The site on this addiction module antidote protein from Gammaproteobacteria posed a mixed chemical problem. A binder had to cover aromatic and aliphatic side chains spread between a loop near the N-terminus and several helices, while accommodating the charged residues around them. All the structures and binding outcomes here were computer predictions, not measurements.

Target sequence: MGKTAEFKTSDYLQSEQDRAEYLKVALESNDDKLILLAMREIIDSMGGMSQLSQDTGLARESLYRTLSKKGNPRFDTLIKLLDYIGLEIDFIPKHKKAV

Starting minibinder, 66 residues: MSVQELLYEFYEKLKDIREKKGIKTRKEFRKEFKKILEKLPNLSPRAIAILFLAFALVIREFEDDQ

This is the structural model for those sequences.
């Protein structure tokens, strides 16, 4: 638990609860690029693109493109990534929840 | 205050700190942000997540090769 001189977001994304809150906030920003950025940060906390490629069988080059600033992951890829990081999609009615 | 509003407020404050301190590299800014975090009171997990997203946005700006 060092007094490291440098802050790294990945050091603070070690639990599934912290990862879920981070993605939730990114989604609530209504900016799809922030969702990709948040996913990238979580992947970094779990061993990075190399480990992700090894664990999922997806090509490393494809993962870099998918999670890049200009990436647009296919839905099946997104589902795989969410499963990998320990999260699932839950649908909450927008009008019934807001109250 | 919405996530978007708070995110923008944190983002602007972090940019202002970067400019006032003349920070020019990601490494320097990561060090400065660590100091900022150490001085902050206990924030809710939601506020922390928003702050970290704002930080990531500022860090990403260094990729544009100023």
């Amino acid at each position: 638990m060092g007094k490291t001189a440098e802050f790294k977001t990945s050091d603070y994304l070690q639990s599934e609860q912290d990862r879920a809150e981070y993605l939730k906030v990114a989604l609530e920003s209504n900016d799809d690029k922030l969702i990709l950025l948040a996913m990238r940060e979580i992947i970094d906390s779990m061993g990075g693109m190399s480990q992700l490629s090894q664990d999922t069988g997806l090509a490393r080059e494809s993962l870099y493109r998918t999670l890049s600033k200009k990436g647009n992951p296919r839905f099946d890829t997104l589902i795989k990534l969410l499963d990998y990081i320990g999260l699932e999609i839950d649908f909450i009615p927008k009008h019934k929840k807001a109250v | 205050m919405s996530v978007q509003e708070l995110l923008y407020e944190f983002y602007e404050k972090l940019k202002d700190i970067r400019e006032k301190k003349g920070i020019k590299t990601r490494k320097e800014f990561r060090k400065e942000f660590k100091k900022i975090l150490e001085k902050l009171p206990n924030l809710s997990p939601r506020a922390i997540a928003i702050l970290f997203l704002a930080f990531a946005l500022v860090i990403r700006e260094f990729e544009d090769d100023q």

In the starting model, which was the first baseline, binder helix 2 lay along the target's loop at E6 and F7. Helix 3 crossed the target's helical surface, and helix 1 reached its E28 and S29. Every substitution below was made in the binder.

The first round tried L53F, at a helix 3 leucine resting on target Y22 and A26. Predicted affinity was roughly maintained. The ring also reached target V25, L34 and A38, but binder A56 and L57 lost their contacts, so gains and losses may have cancelled. Leucine stayed.

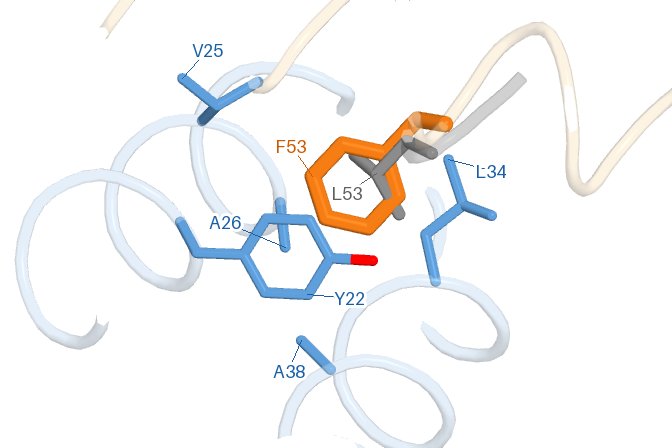
L53F among target Y22, V25, A26, L34 and A38, with the old side chain gray, the new one orange and target residues blue. Here and below, any dashes link polar atoms that lie close in one sampled model; a bond that most other predictions lack is treated as absent in the text.

Round two combined V3R, where valine lay against target E28 and S29, with K27H, where lysine touched target E6. The calculation placed the pair far below the baseline. No reliable bound structure emerged, and neither substitution could be singled out.

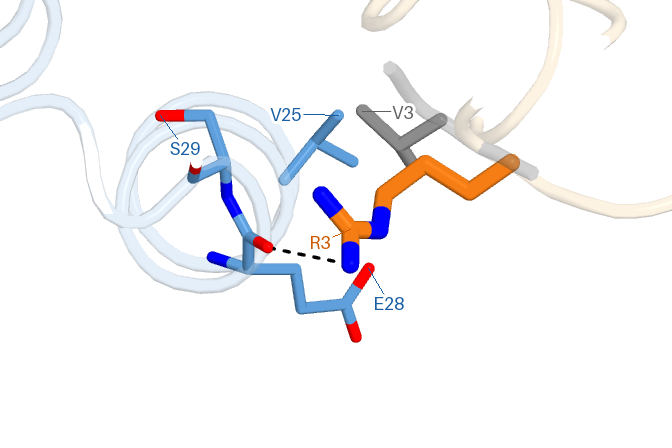
V3R with target V25, E28 and S29.

Round three paired K31Q, beside target E6, with R60Y, replacing an arginine close to the like charge of target K69. Predicted binding was on par with the baseline. The glutamine only grazed target A5 and E6, while the tyrosine lay against target L37, R40 and K69. Removing the apparent repulsion brought no net benefit in this pairing, and neither change was kept.

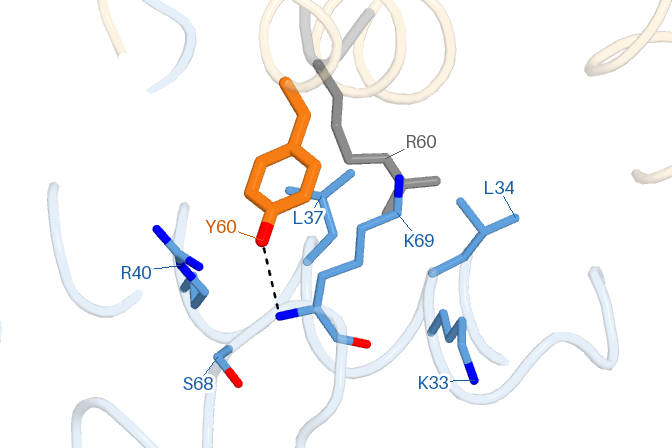
R60Y with target L37, R40, K69 and their neighbours.

Next came K34V, removing a hydrogen bond to target Y12, together with A56F, enlarging an alanine that touched target L37. This variant's computed affinity fell steeply, and the model could not dock it convincingly. Crowding by the phenyl ring was plausible, but the valine could also have contributed.

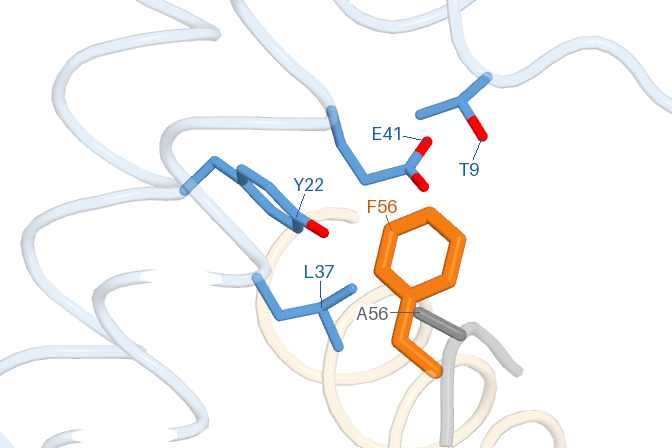
A56F with target T9, Y22, L37 and E41.

Round five made K31F, again at the lysine beside target E6. With phenylalanine in the binder, predicted affinity held. The ring settled on target A5, and binder K27 lost touch with target E6. Position 31 seemed undemanding, and the baseline stood.

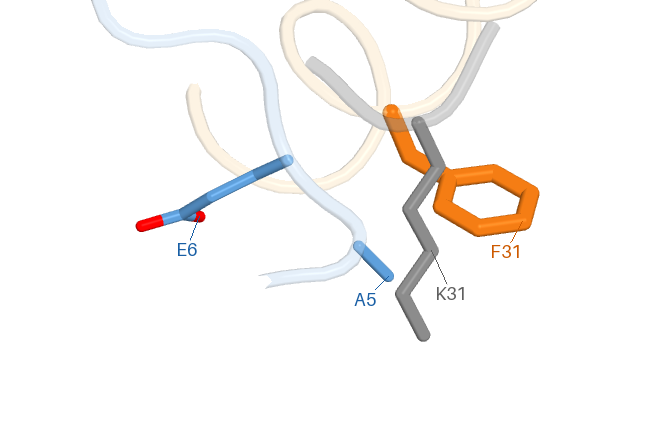
K31F with target A5 and E6.

Round six tested F52I, at a helix 3 ring packed against target F7 and Y12. The prediction came back up on the baseline. Isoleucine retained both partners and added target Y22, while binder L37 reached target Y12. A compact aliphatic side chain probably fitted among these aromatics better than another ring, even though binder R30 lost some contact with target F7. F52I entered the baseline.

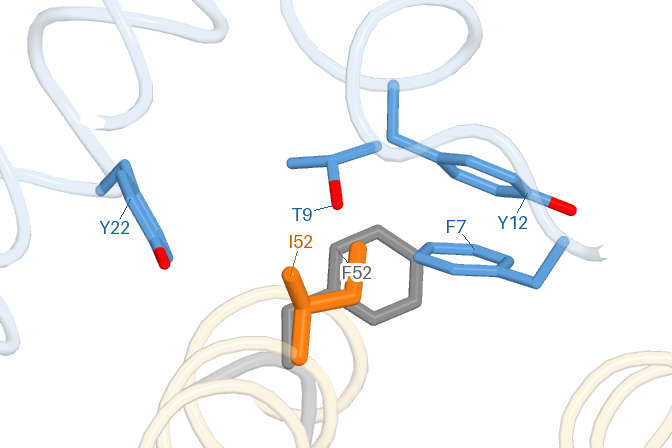
F52I with target F7, T9, Y12 and Y22.

Round seven made K34A, shortening a lysine that now ran along target A5, E6 and F7. Predicted affinity was essentially unchanged. Alanine touched only F7, suggesting that the rest of the lysine added little, though it was retained.

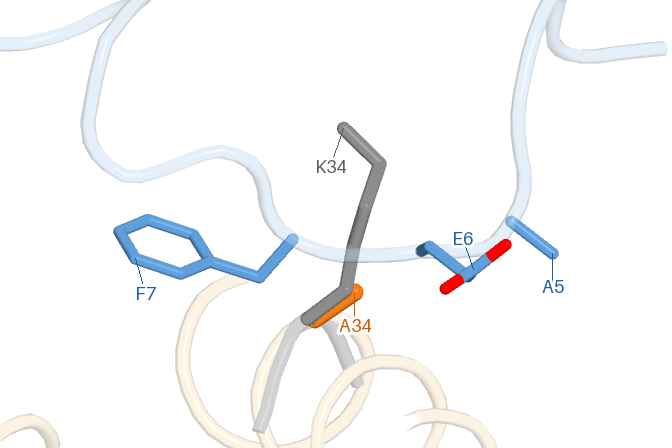
K34A with target A5, E6 and F7.

Round eight repeated K34A and added A56G, removing the methyl group that met target L37. The calculation put this pair below the baseline. Glycine hardly reached L37. Since K34A alone had been neutral, the glycine was the likely cause, through lost packing or a less stable helix.

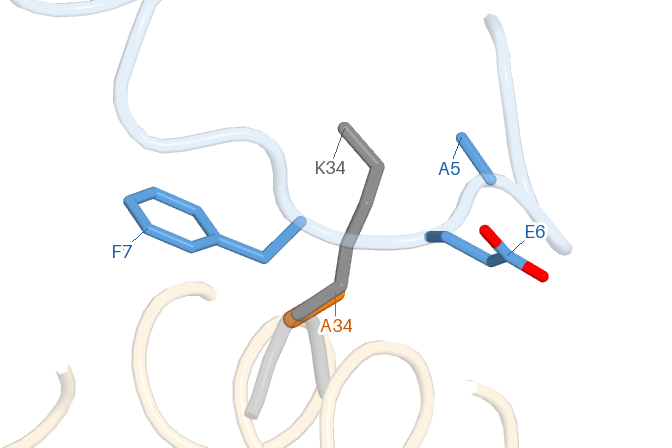
K34A, from the variant also carrying A56G, with target A5, E6 and F7.

Round nine tried L53Q, where leucine now touched target Y22, V25 and A26. Modelled binding was worse than the baseline's. Glutamine kept those neighbours and hydrogen-bonded to the backbone of Y22 and A26, but this presumably did not repay the cost of stripping water from an amide in a nonpolar spot.

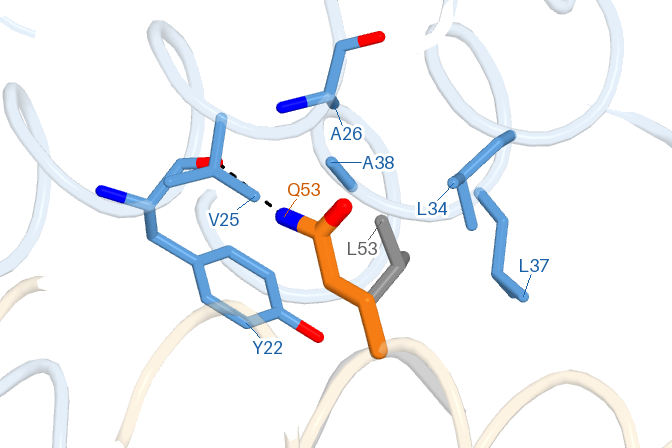
L53Q with target Y22, V25, A26 and nearby residues.

Round ten made K27Y, at the helix 2 lysine against target E6. The variant's predicted affinity was maintained. Tyrosine lay on the same glutamate, so a positive charge seemed dispensable here. New hydrogen bonds from binder R30 and K34 to the target loop's backbone brought no evident gain, and lysine stayed.

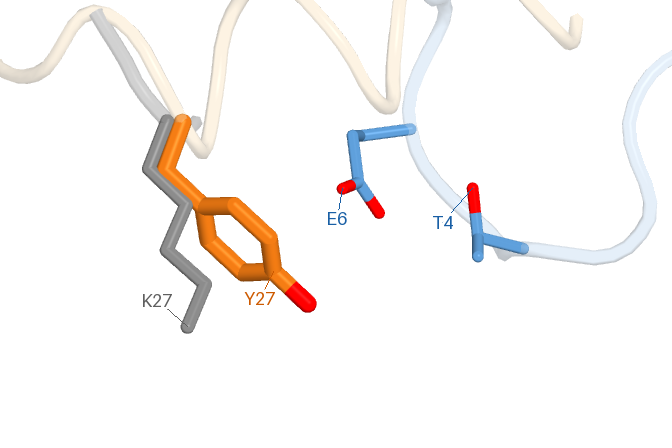
K27Y with target T4 and E6.

Round eleven tested A56S, at the alanine facing target L37. With serine in place, predicted affinity rose. Its hydroxyl hydrogen-bonded to target Y22 and E41, apparently satisfying polar groups at little cost in bulk. The loop hydrogen bonds seen with K27Y also appeared, but having accompanied no gain there, they were the weaker explanation. A56S was carried forward.

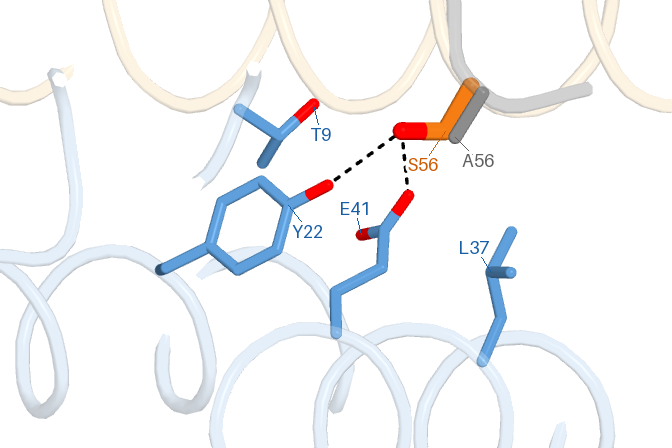
A56S with target T9, Y22, L37 and E41.

Round twelve made V3Y, at the helix 1 valine now nestled against target V25, E28 and S29. The prediction came back down on the baseline. Tyrosine kept those partners and added a hydrogen bond to the V25 backbone, so the contacts did not explain the loss; the ring may simply have been too large.

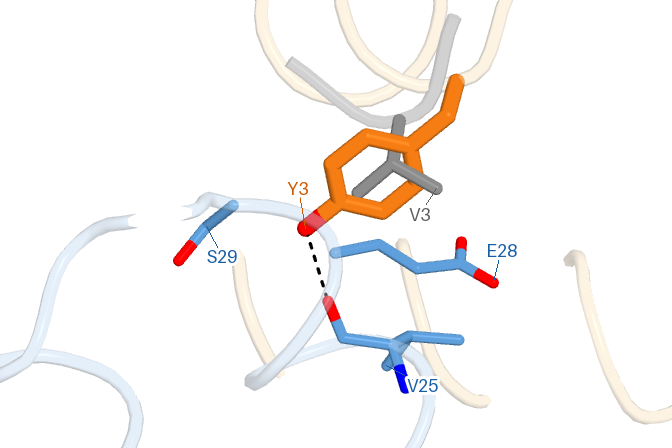
V3Y with target V25, E28 and S29.

Round thirteen replaced the same valine through V3K. Predicted affinity decreased sharply. Lysine touched only target E28, without forming a salt bridge, and binder K31 and K34 lost contacts with the target loop. Together with the tyrosine result and the earlier arginine pair, this suggested a need for something small and nonpolar, despite the nearby acid.

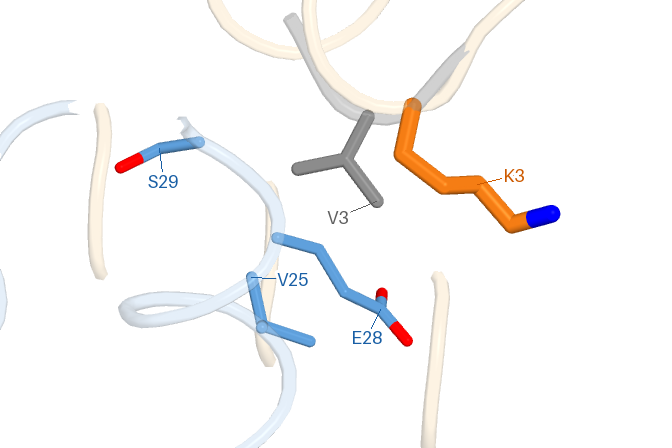
V3K with target V25, E28 and S29.

Round fourteen tried R30M. The arginine touched target E6 and hydrogen-bonded to the F7 backbone, in part through its own main chain. The calculation placed the variant level with the baseline. Methionine preserved the main-chain bond and lay along target E6, F7 and K8, implying that the guanidinium group was expendable. The substitution was not adopted.

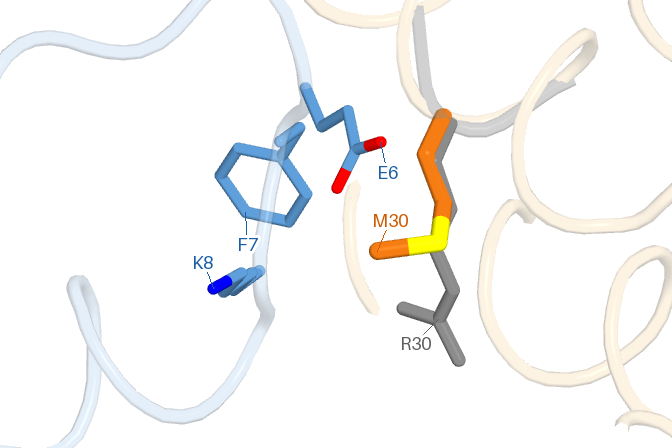
R30M with target E6, F7 and K8.

Round fifteen made S56T, at the serine bonded to target Y22 and E41. Predicted binding was on par with the baseline. Threonine kept the bond to Y22 and packed against target L37 and E41, perhaps trading a hydrogen bond for nonpolar contact. Serine remained.

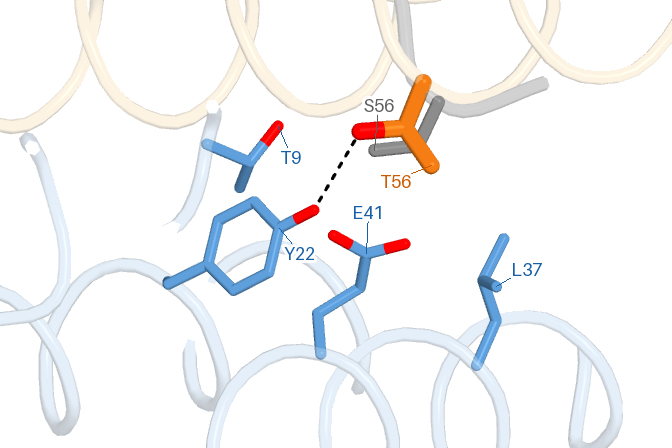
S56T with target T9, Y22, L37 and E41.

Round sixteen combined R30E, at the arginine along target E6 and F7, with L57I, at a leucine touching target L34. The variant's computed affinity increased. Glutamate kept the main-chain bond to F7 and formed a salt bridge with target K8, while isoleucine still met L34. The charge pair was an attractive explanation, but neither substitution was tested alone. Both joined the baseline.

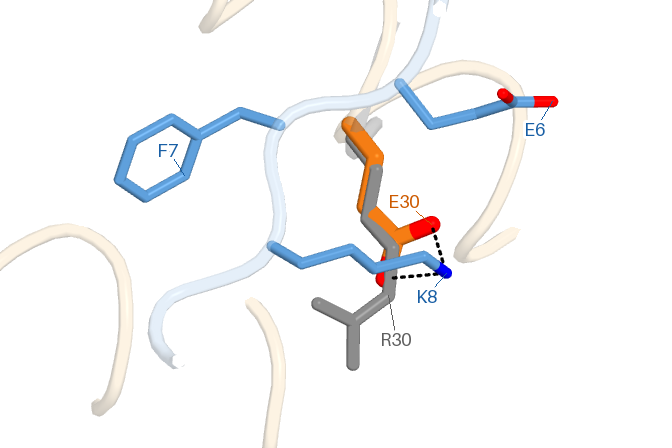
R30E with target E6, F7 and K8.

Round seventeen tested A49Q, at a helix 3 alanine tucked against target E21, Y22 and V25. With glutamine there, predicted affinity fell. Only the Y22 contact survived, and binder E30 lost its salt bridge to target K8. The longer side chain probably disturbed a close approach between helices.

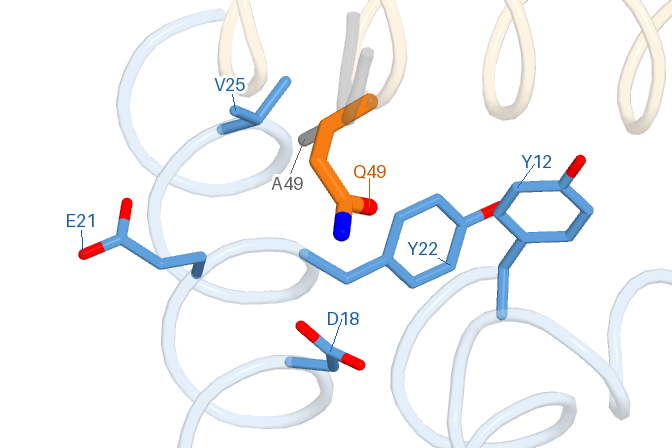
A49Q with target E21, Y22, V25 and their neighbours.

Round eighteen made L53I, at the leucine on target Y22 and A26. The prediction came back far down on the baseline. Isoleucine touched both, plus target V25, yet the distant binder E30 lost its contacts with target E6 and K8. Branching next to the backbone, which neither leucine nor the tolerated phenylalanine has, may have shifted how the binder sat.

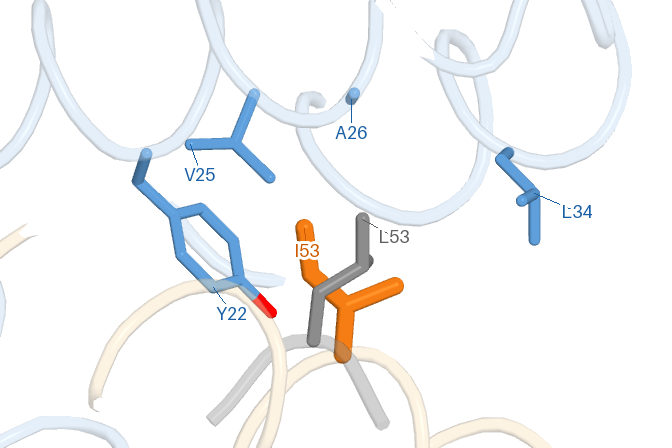
L53I with target Y22, V25, A26 and L34.

Round nineteen paired P45K, at a proline only brushing target Y12 and E21, with L53F, at the leucine on target Y22 and A26. Predicted affinity decreased relative to the baseline. Lysine formed a salt bridge with target D18 and the ring reached target L34, L37 and A38, but binder A49 came away from target Y22 and V25. L53F had been neutral only in an earlier background, so the loss could not be pinned on the lysine.

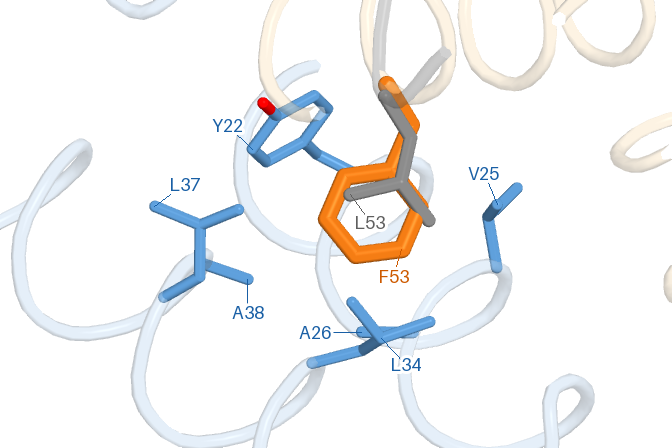
L53F, from the variant also carrying P45K, with target Y22, V25, A26, L34, L37 and A38.

The best design was therefore that of round sixteen, carrying R30E, F52I, A56S and L57I. Its interface was modelled with confidence, and it was predicted to bind far better than the starting design.

Final sequence: MSVQELLYEFYEKLKDIREKKGIKTRKEFEKEFKKILEKLPNLSPRAIAILILAFSIVIREFEDDQ

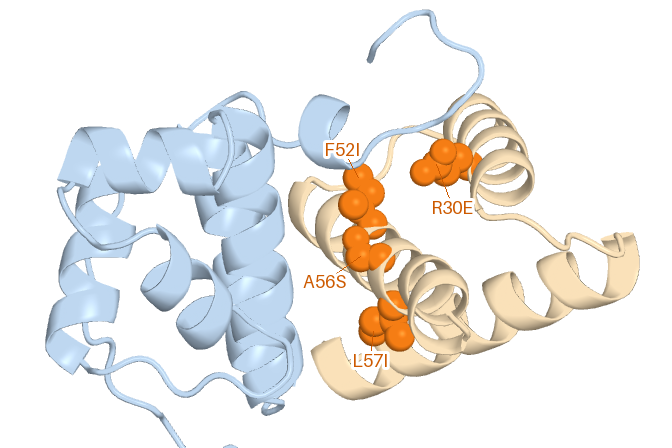
The final complex, with the target pale blue, the binder pale orange and the side chains that differ from the start shown as orange spheres.

For this target, the predictions favored a closely fitted nonpolar core on binder helix 3: alanine at 49 against target E21, Y22 and V25, isoleucine at 52 among target F7, Y12 and Y22, and leucine at 53 over target Y22 and A26. Position 56 did best with a small hydroxyl side chain facing target Y22 and E41, and position 3 with valine beside target V25, E28 and S29. Along the target's loop, binder F33, L37 and F55 covered F7, though they were never varied, and position 30 supplied a main-chain hydrogen bond. Glutamate there, opposite target K8, was favored together with isoleucine at 57. Positions 27, 31 and 34 each tolerated some change.

The predictions argued against large or positively charged residues at 3, glutamine at 49, glutamine or isoleucine at 53, and glycine or possibly a bulky ring at 56. They tended to reward a new polar contact only where the surrounding fit was preserved.